# Antibody Fv variants against a nuclear transport factor 2 family protein

The target is a nuclear transport factor 2 family protein from Nocardiaceae.

Target sequence: MTTPRELADRYVERVNAGDLEGIVALFAVDAELLNPFGHFVGSDQVRGFYEKTILTVVPRVTAAGWVEQDNRIAFELEARVDGYQAVQYAMDHLTMSADREHIGRMALYYRQLSQ

Starting Fv, numbered sequentially along each chain: VH: QVQLQQSGAELMKPGASVKISCKSTGYTFTDSFMEWIKQRPGHGLEWIGEIQLKYGFLNYNEKFKGKATFTADTSSNTAYMQLSSLTFEDSAVYYCARSYTSRNSRGMDYWGQGTSVTVSS VL: DIVMTQSPSSLSASLGGRVTITCKASQDVFPFVGWYQHRPGKGPRLLIHYASKLQPGIPSRFSGGGSGRDYSFNISNLEPEDIATYYCLQLLMFSTFGGGTKLEIK

Predicted complex (target, then binder):
Amino acid sequence: MTTPRELADRYVERVNAGDLEGIVALFAVDAELLNPFGHFVGSDQVRGFYEKTILTVVPRVTAAGWVEQDNRIAFELEARVDGYQAVQYAMDHLTMSADREHIGRMALYYRQLSQ
Amino acid sequence: QVQLQQSGAELMKPGASVKISCKSTGYTFTDSFMEWIKQRPGHGLEWIGEIQLKYGFLNYNEKFKGKATFTADTSSNTAYMQLSSLTFEDSAVYYCARSYTSRNSRGMDYWGQGTSVTVSS
Amino acid sequence: DIVMTQSPSSLSASLGGRVTITCKASQDVFPFVGWYQHRPGKGPRLLIHYASKLQPGIPSRFSGGGSGRDYSFNISNLEPEDIATYYCLQLLMFSTFGGGTKLEIK
Repeated sequence: MTTPRELADRYVERVNAGDLEGIVALFAVDAELLNPFGHFVGSDQVRGFYEKTILTVVPRVTAAGWVEQDNRIAFELEARVDGYQAVQYAMDHLTMSADREHIGRMALYYRQLSQ
Repeated sequence: QVQLQQSGAELMKPGASVKISCKSTGYTFTDSFMEWIKQRPGHGLEWIGEIQLKYGFLNYNEKFKGKATFTADTSSNTAYMQLSSLTFEDSAVYYCARSYTSRNSRGMDYWGQGTSVTVSS
Repeated sequence: DIVMTQSPSSLSASLGGRVTITCKASQDVFPFVGWYQHRPGKGPRLLIHYASKLQPGIPSRFSGGGSGRDYSFNISNLEPEDIATYYCLQLLMFSTFGGGTKLEIK
């Protein structure tokens, strides 16, 4: 039985590794990914988003501020990218799929920092 | 050698639909994105959107949602863009371009020759 | 919505001369900025990717630089075939072209 925290930890680890296939494998086949760029439904669209972002920019992320309840977890991310001094900030809200083994829904909220 | 060959010029009436093709040779068709770009007479280049050719990921400029539809046929290495409900504002040259994505490297590195669409009554 | 503000909109310069074109992004774009040449009667051509990396086969008299929000593009030793319109392009999740710079050579 996988907990929301265990899924979130794997997600962060695979993002740090630049592991596109490993990231996609965490999502249910019918999973939803929501972020400022759109609403991506299903494995192919989830892959497209991460392919454009993770393979292009392999960020170093750290997670904190965990709030877990039932089949959901929310957490803060700080991301650092080689060649940029500014730290990028986000909040992720992960909901497990019905089988309690995969990510069913992931909502990403970015914080834009002034320069 | 990479080449993108687009279909020929189209003269269309308002309200019709048109489908532009972009045939690829010289590379593995499914390893890339296909981009679509619009240029109206006297205007600059405008990005319409893209399709990931292996997995069918679609990413449209919001301005063109409902106007443009991307498809691909991997058996013929051909990408398509359909423009629906044509108006005079759709008169333009339309380009396809291959783009690649890798660590610290992205670009639209090969372009088709352009397809002129003219909408007139 | 990332806006690329390209300057100037037009240029006139002499053969053998040097020109500079700039683009300012409305937010940071992770140096995924490219520079494209569009000569009359031809399709666009990629010259510079990743802000400063020269594409294979492109003469070294073309160069680019910048980071964050501010990017520049330079042509030295201008030749007649450089008559074209030049565009910057940011390639984050949604792509945005600058407004273009029309180069004339007198």

All structures and binding effects described here are computed, not measured.

## Variant 1

What does F to I at position 30 of VL do?

Prediction: Binding is about the same. F30 lies against target Y84 and Q88, whereas isoleucine reaches target V57, perhaps trading one hydrophobic contact for a comparable one. The starting design remains the parent.

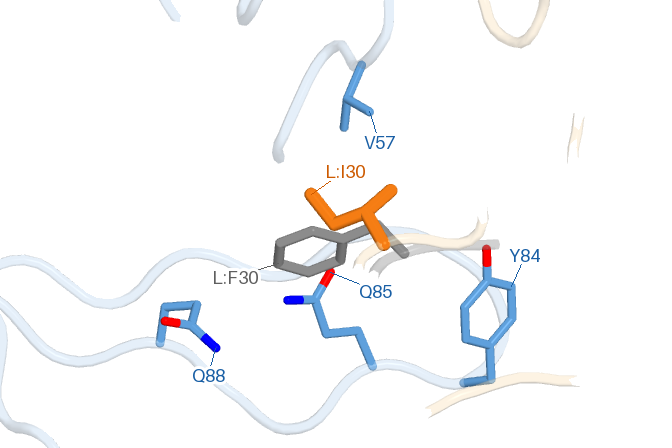
VL F to I at position 30 near target V57, Y84 and Q88, with the old side chain gray, the new one orange and target residues blue. Throughout, dashed lines are the polar contacts of just the one model drawn; a bond that most other predictions lack is treated as absent in the text.

## Variant 2

How does R to D at position 106 of VH affect binding?

Prediction: Little changes, and the parent stays. The substitution removes a positive charge near target K52, but aspartate forms no salt bridge and only grazes target T56. Nearby gains and losses may cancel: VH Q52 gains a hydrogen bond to target E51, while VH N104 loses its backbone bond to target T56.

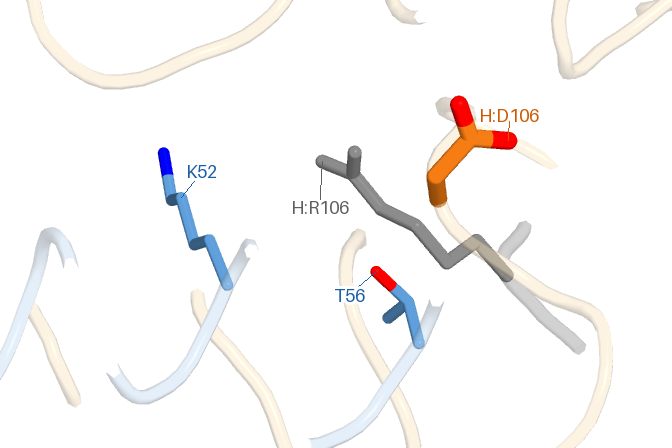
VH R to D at position 106, with target K52 and T56.

## Variant 3

What follows from VH Y to L at position 55, VH S to R at position 102 and VL F to L at position 30?

Prediction: Binding is computed to be weaker, and the parent is kept. In the parent, VH Y55 rests on target R47, VH S102 brushes target L55 and T56, and VL F30 meets target Y84 and Q88. The variant cannot be placed reliably, so contacts do not explain the loss.

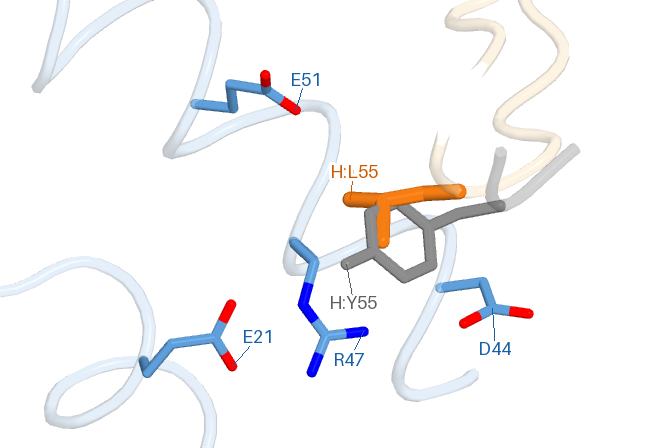
VH Y to L at position 55, with target D44, R47 and E51.

## Variant 4

How does the Fv respond to VH F to V at position 33, VH Q to I at position 52 and VL F to Y at position 94?

Prediction: The combination is computed to be unfavorable and is dropped. VH I52 reaches target K52, and VL Y94 adds a hydrogen bond to the backbone of target F37. However, VH V33 loses the contacts phenylalanine makes with target E51 and K52. The missing ring may outweigh the gains, though it is not tested alone.

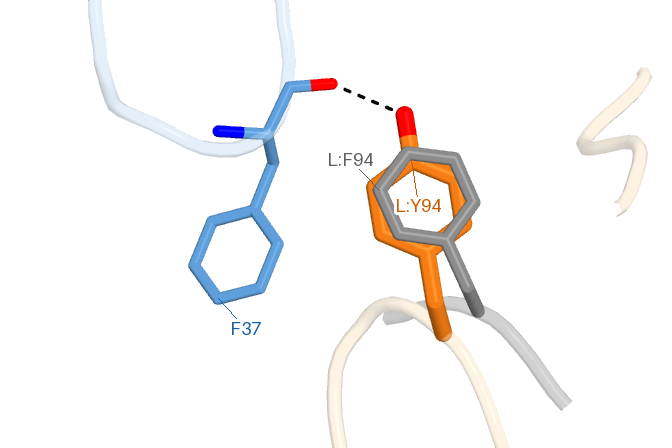
VL F to Y at position 94, with target F37.

## Variant 5

What is the effect of M to F at position 93 of VL?

Prediction: Binding is computed to be stronger, and this becomes the parent. Both side chains in this CDR-L3 position touch target F37, F40, F49 and K52, but a rigid ring probably fits the aromatic cluster better than flexible methionine. VL D28 also gains contact with target Y84.

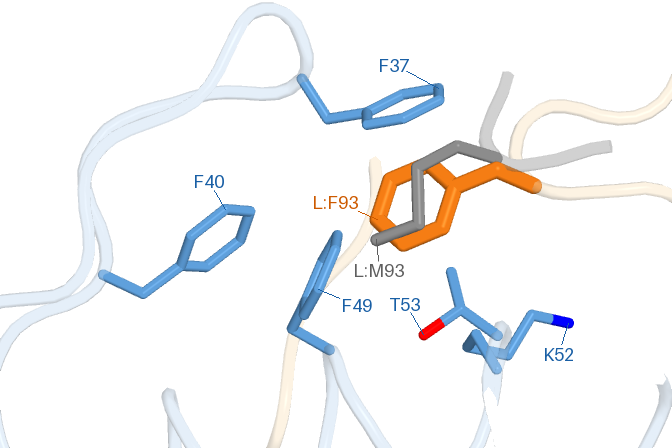
VL M to F at position 93, with target F37, F40, F49 and K52.

## Variant 6

What happens in VH with F to Y at position 33, T to V at position 101 and N to Y at position 104?

Prediction: The set is computed to be favorable and is carried forward. VH Y33 keeps the ring against target E51 and K52 and adds a hydrogen bond to E51. VH V101, like threonine, rests on target T56. Where the parent's asparagine has no stable contact, VH Y104 meets target V57 and forms a backbone hydrogen bond with target T56. Any of these could contribute.

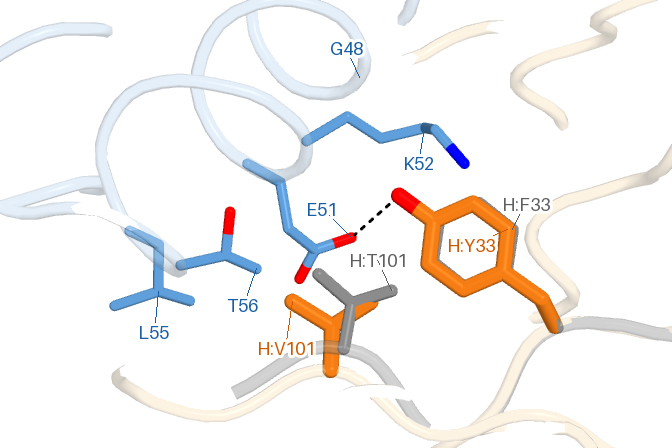
VH F to Y at position 33 and T to V at position 101, with target E51, K52 and T56.

## Variant 7

What comes of VH Y to Q at position 33, Y to F at position 55 and L to N at position 58?

Prediction: Binding is much weaker in the model, so the parent stands. VH Q33 loses tyrosine's hydrogen bond to target E51 and its packing on target E51 and K52. VH F55 retains target D44 and R47 and adds G48 and E51, while VH N58 gives up only a glancing contact with target Q45. Losing the ring at 33 is the likeliest cause.

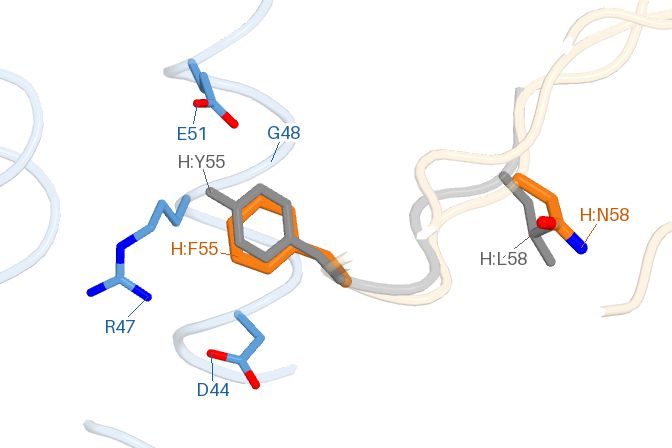
VH Y to F at position 55 and L to N at position 58, with target D44, R47, G48 and E51 and the old binder overlaid on the new pose.

## Variant 8

How does F to H at position 57 of VH fare?

Prediction: Computed binding weakens, and the substitution is discarded. Phenylalanine in this CDR-H2 position covers target F40, Q45 and G48, while histidine keeps only Q45. Glycine leaves the helix surface exposed, which probably suits a larger, less polar ring.

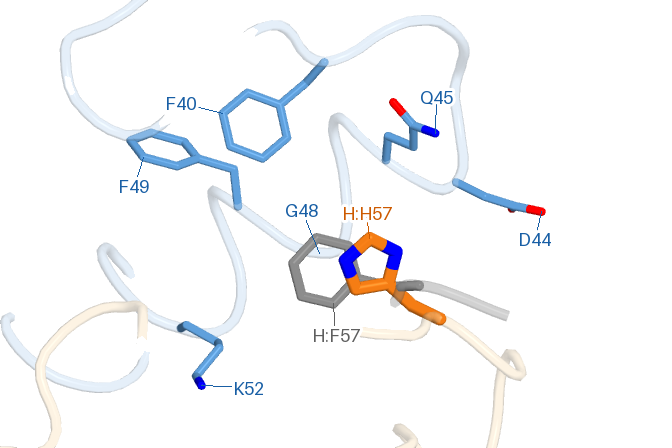
VH F to H at position 57, with target F40, Q45 and G48.

## Variant 9

What results in VL from F to M at position 30, F to T at position 32 and F to Y at position 93?

Prediction: Binding is essentially unchanged, as is the parent. VL M30 keeps target Y84 and trades target Q88 for V57 and V81. VL T32 only skims target T56 and V57, which phenylalanine covers, and VL Y93 preserves the contacts of F93. Gains at 30 may offset losses at 32.

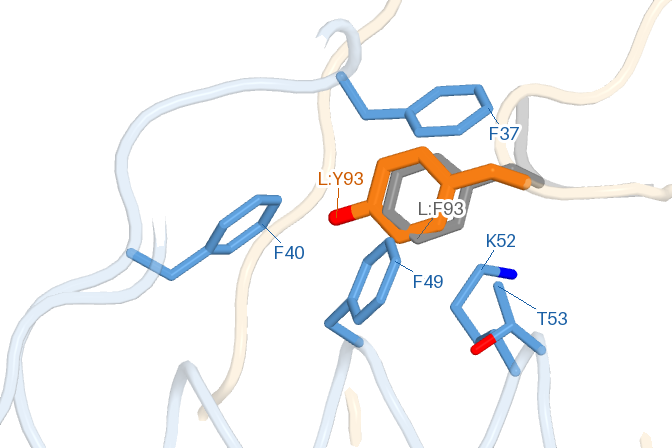
VL F to Y at position 93, with target F37, F40, F49 and K52.

## Variant 10

What do VH E to G at position 50, F to A at position 57 and R to L at position 106 do together?

Prediction: They are computed to be highly unfavorable and are not kept. VH G50 loses the salt bridge to target K52, VH A57 meets target D44 instead of F40, Q45 and G48, and VH L106 lets go of target T56. The pose shifts and VH E35 pairs with target K52, apparently too little to compensate.

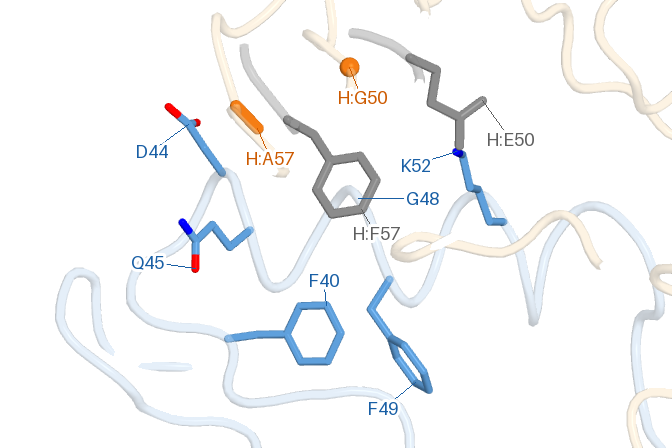
VH F to A at position 57 and E to G at position 50, with target F40, D44, Q45, G48 and K52.

## Variant 11

What about VH F to S at position 29, VH D to S at position 31 and VL F to L at position 30?

Prediction: Modelled binding is stronger, making this the parent. The contacts offer little explanation. VH position 29 has no lasting target contact before or after, and VL L30 keeps target Y84 but loses Q88. VH S31 now grazes target E51, so removing a negative charge nearby might help.

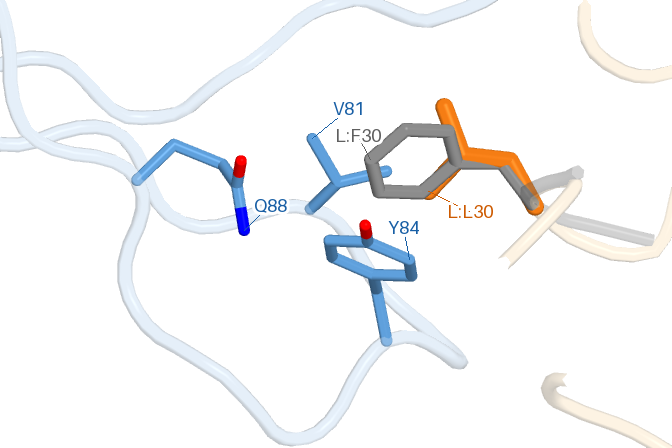
VL F to L at position 30, with target V81, Y84 and Q88.

## Variant 12

What does Y to K at position 33 of VH do?

Prediction: Binding is computed to be far weaker, and tyrosine stays. No dependable pose emerges. Lysine might seem a partner for target E51, but it removes the ring lying across target E51 and K52. Together with the valine and glutamine variants, this suggests the site needs an aromatic side chain.

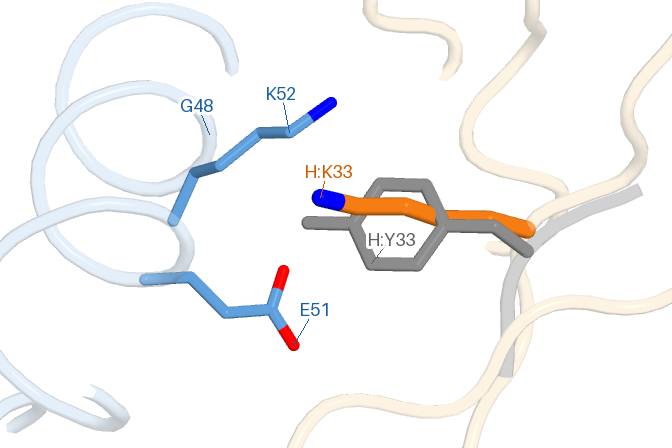
VH Y to K at position 33, with target G48, E51 and K52.

## Variant 13

How does G to D at position 56 of VH play out?

Prediction: It is computed to be favorable and joins the parent. Glycine only brushes target Q45, whereas VH D56 rests against target D44 and hydrogen bonds to it through the backbone. Both residues are acidic, so the benefit probably comes from local fit rather than charge. VH V101 also reaches target E51, though VH Y104 loses target V57.

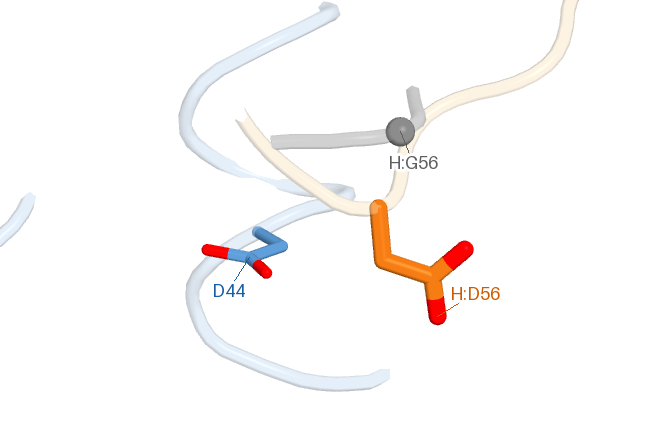
VH G to D at position 56, with target D44.

## Variant 14

What follows from VH E to P at position 50, VH F to Y at position 57 and VL L to Y at position 92?

Prediction: Modelled binding is much weaker, and the parent is retained. The Fv adopts a different pose, without the VH 50 salt bridge to target K52 or the VH 57 packing on target F40, Q45 and G48. Light contact at VL 92 moves from target K52 to F37 and Q112. Proline may distort the binder, but no single cause is isolated.

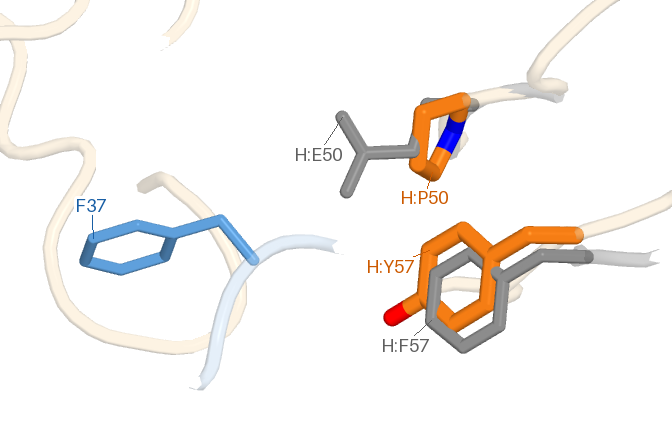
VH F to Y at position 57 and E to P at position 50, with target F37 and the old binder overlaid on the new pose.

## Variant 15

What happens with VH E to R at position 50, VH R to K at position 106 and VL F to Y at position 94?

Prediction: The set is computed to be strongly unfavorable and is dropped. It yields no reliable pose. In the parent, VH E50 pairs with target K52, VH R106 rests on target K52 and T56, and VL F94 skims target F37. Reversing the charge at 50 plausibly turns attraction into repulsion.

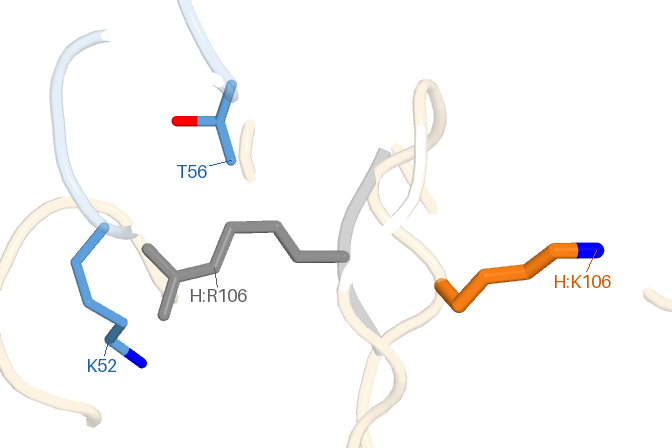
VH R to K at position 106, with target K52 and T56 and the variant overlaid on the parent's pose.

## Variant 16

What is the effect of A to T at position 51 of VL?

Prediction: Binding hardly changes, and the parent stays. Neither side chain in this CDR-L2 position makes lasting contact with the target, which probably explains the indifference.

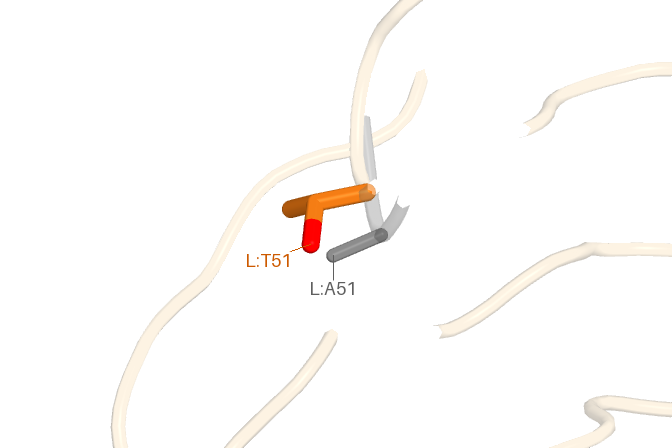
VL A to T at position 51, with no target residue close enough to draw.

## Variant 17

What results from VH F to D at position 57, VH N to A at position 59 and VL F to Y at position 32?

Prediction: Computed binding is far weaker, and the parent holds. VH D57 loses target F40 and only grazes target D44, Q45 and G48, while VH A59 loses a faint contact with target K52. VL Y32 keeps its packing and adds a hydrogen bond to target T56, but VH Q52 loses its bond to target E51. Replacing the hydrophobic ring at 57 with an acid near target D44 is the likeliest cost.

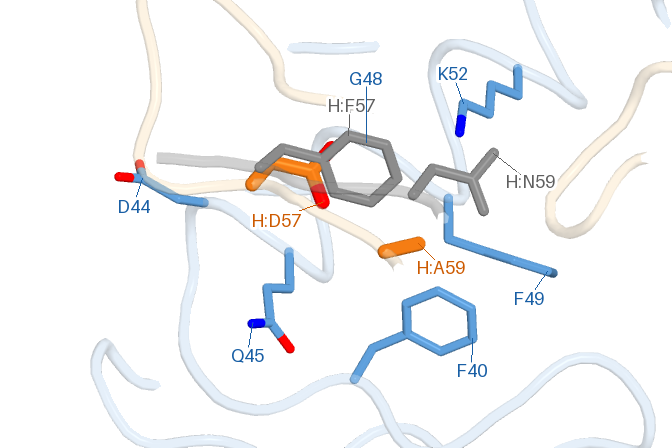
VH F to D at position 57 and N to A at position 59, with target F40, D44, Q45, G48 and K52.

## Which design comes out best?

Variant 13, which accumulates the substitutions of variants 5, 6, 11 and its own, has a confidently modelled interface and much stronger predicted binding than the start.

Final Fv: VH: QVQLQQSGAELMKPGASVKISCKSTGYTSTSSYMEWIKQRPGHGLEWIGEIQLKYDFLNYNEKFKGKATFTADTSSNTAYMQLSSLTFEDSAVYYCARSYVSRYSRGMDYWGQGTSVTVSS VL: DIVMTQSPSSLSASLGGRVTITCKASQDVLPFVGWYQHRPGKGPRLLIHYASKLQPGIPSRFSGGGSGRDYSFNISNLEPEDIATYYCLQLLFFSTFGGGTKLEIK

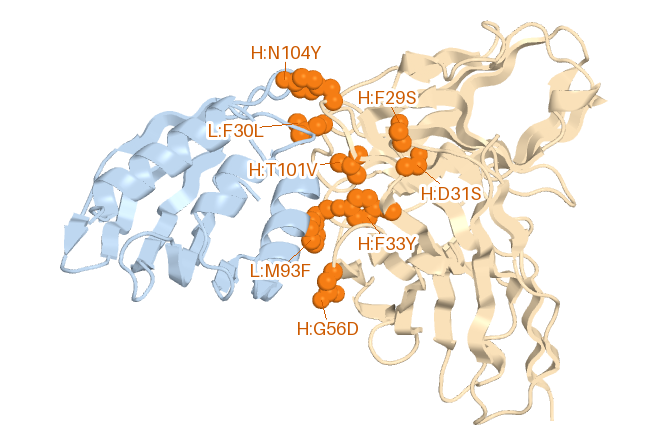
The final complex, with the target pale blue, the binder pale orange and side chains that differ from the start as orange spheres.

## What does this target want from a binder?

The predictions favor a binder built around target E51 and K52, with an aromatic ring at VH 33, a salt-bridging glutamate at VH 50, and hydrogen bonds to E51 from VH Y33, Q52 and Y55. They favor phenylalanine at VL 93 against target F37, F40 and F49, and at VH 57 over target F40, Q45 and G48. Aspartate is preferred to glycine at VH 56, beside target D44.

VH V101, VH Y104 and VL F32 engage the loop around target T56, though their separate contributions are untested. VL 30, near target V57 and Y84, appears to accept several hydrophobic side chains.

The predictions argue against non-aromatic residues at VH 33 and against replacing VH F57. Every variant lacking VH E50 also has much weaker predicted binding, although each carries other substitutions too.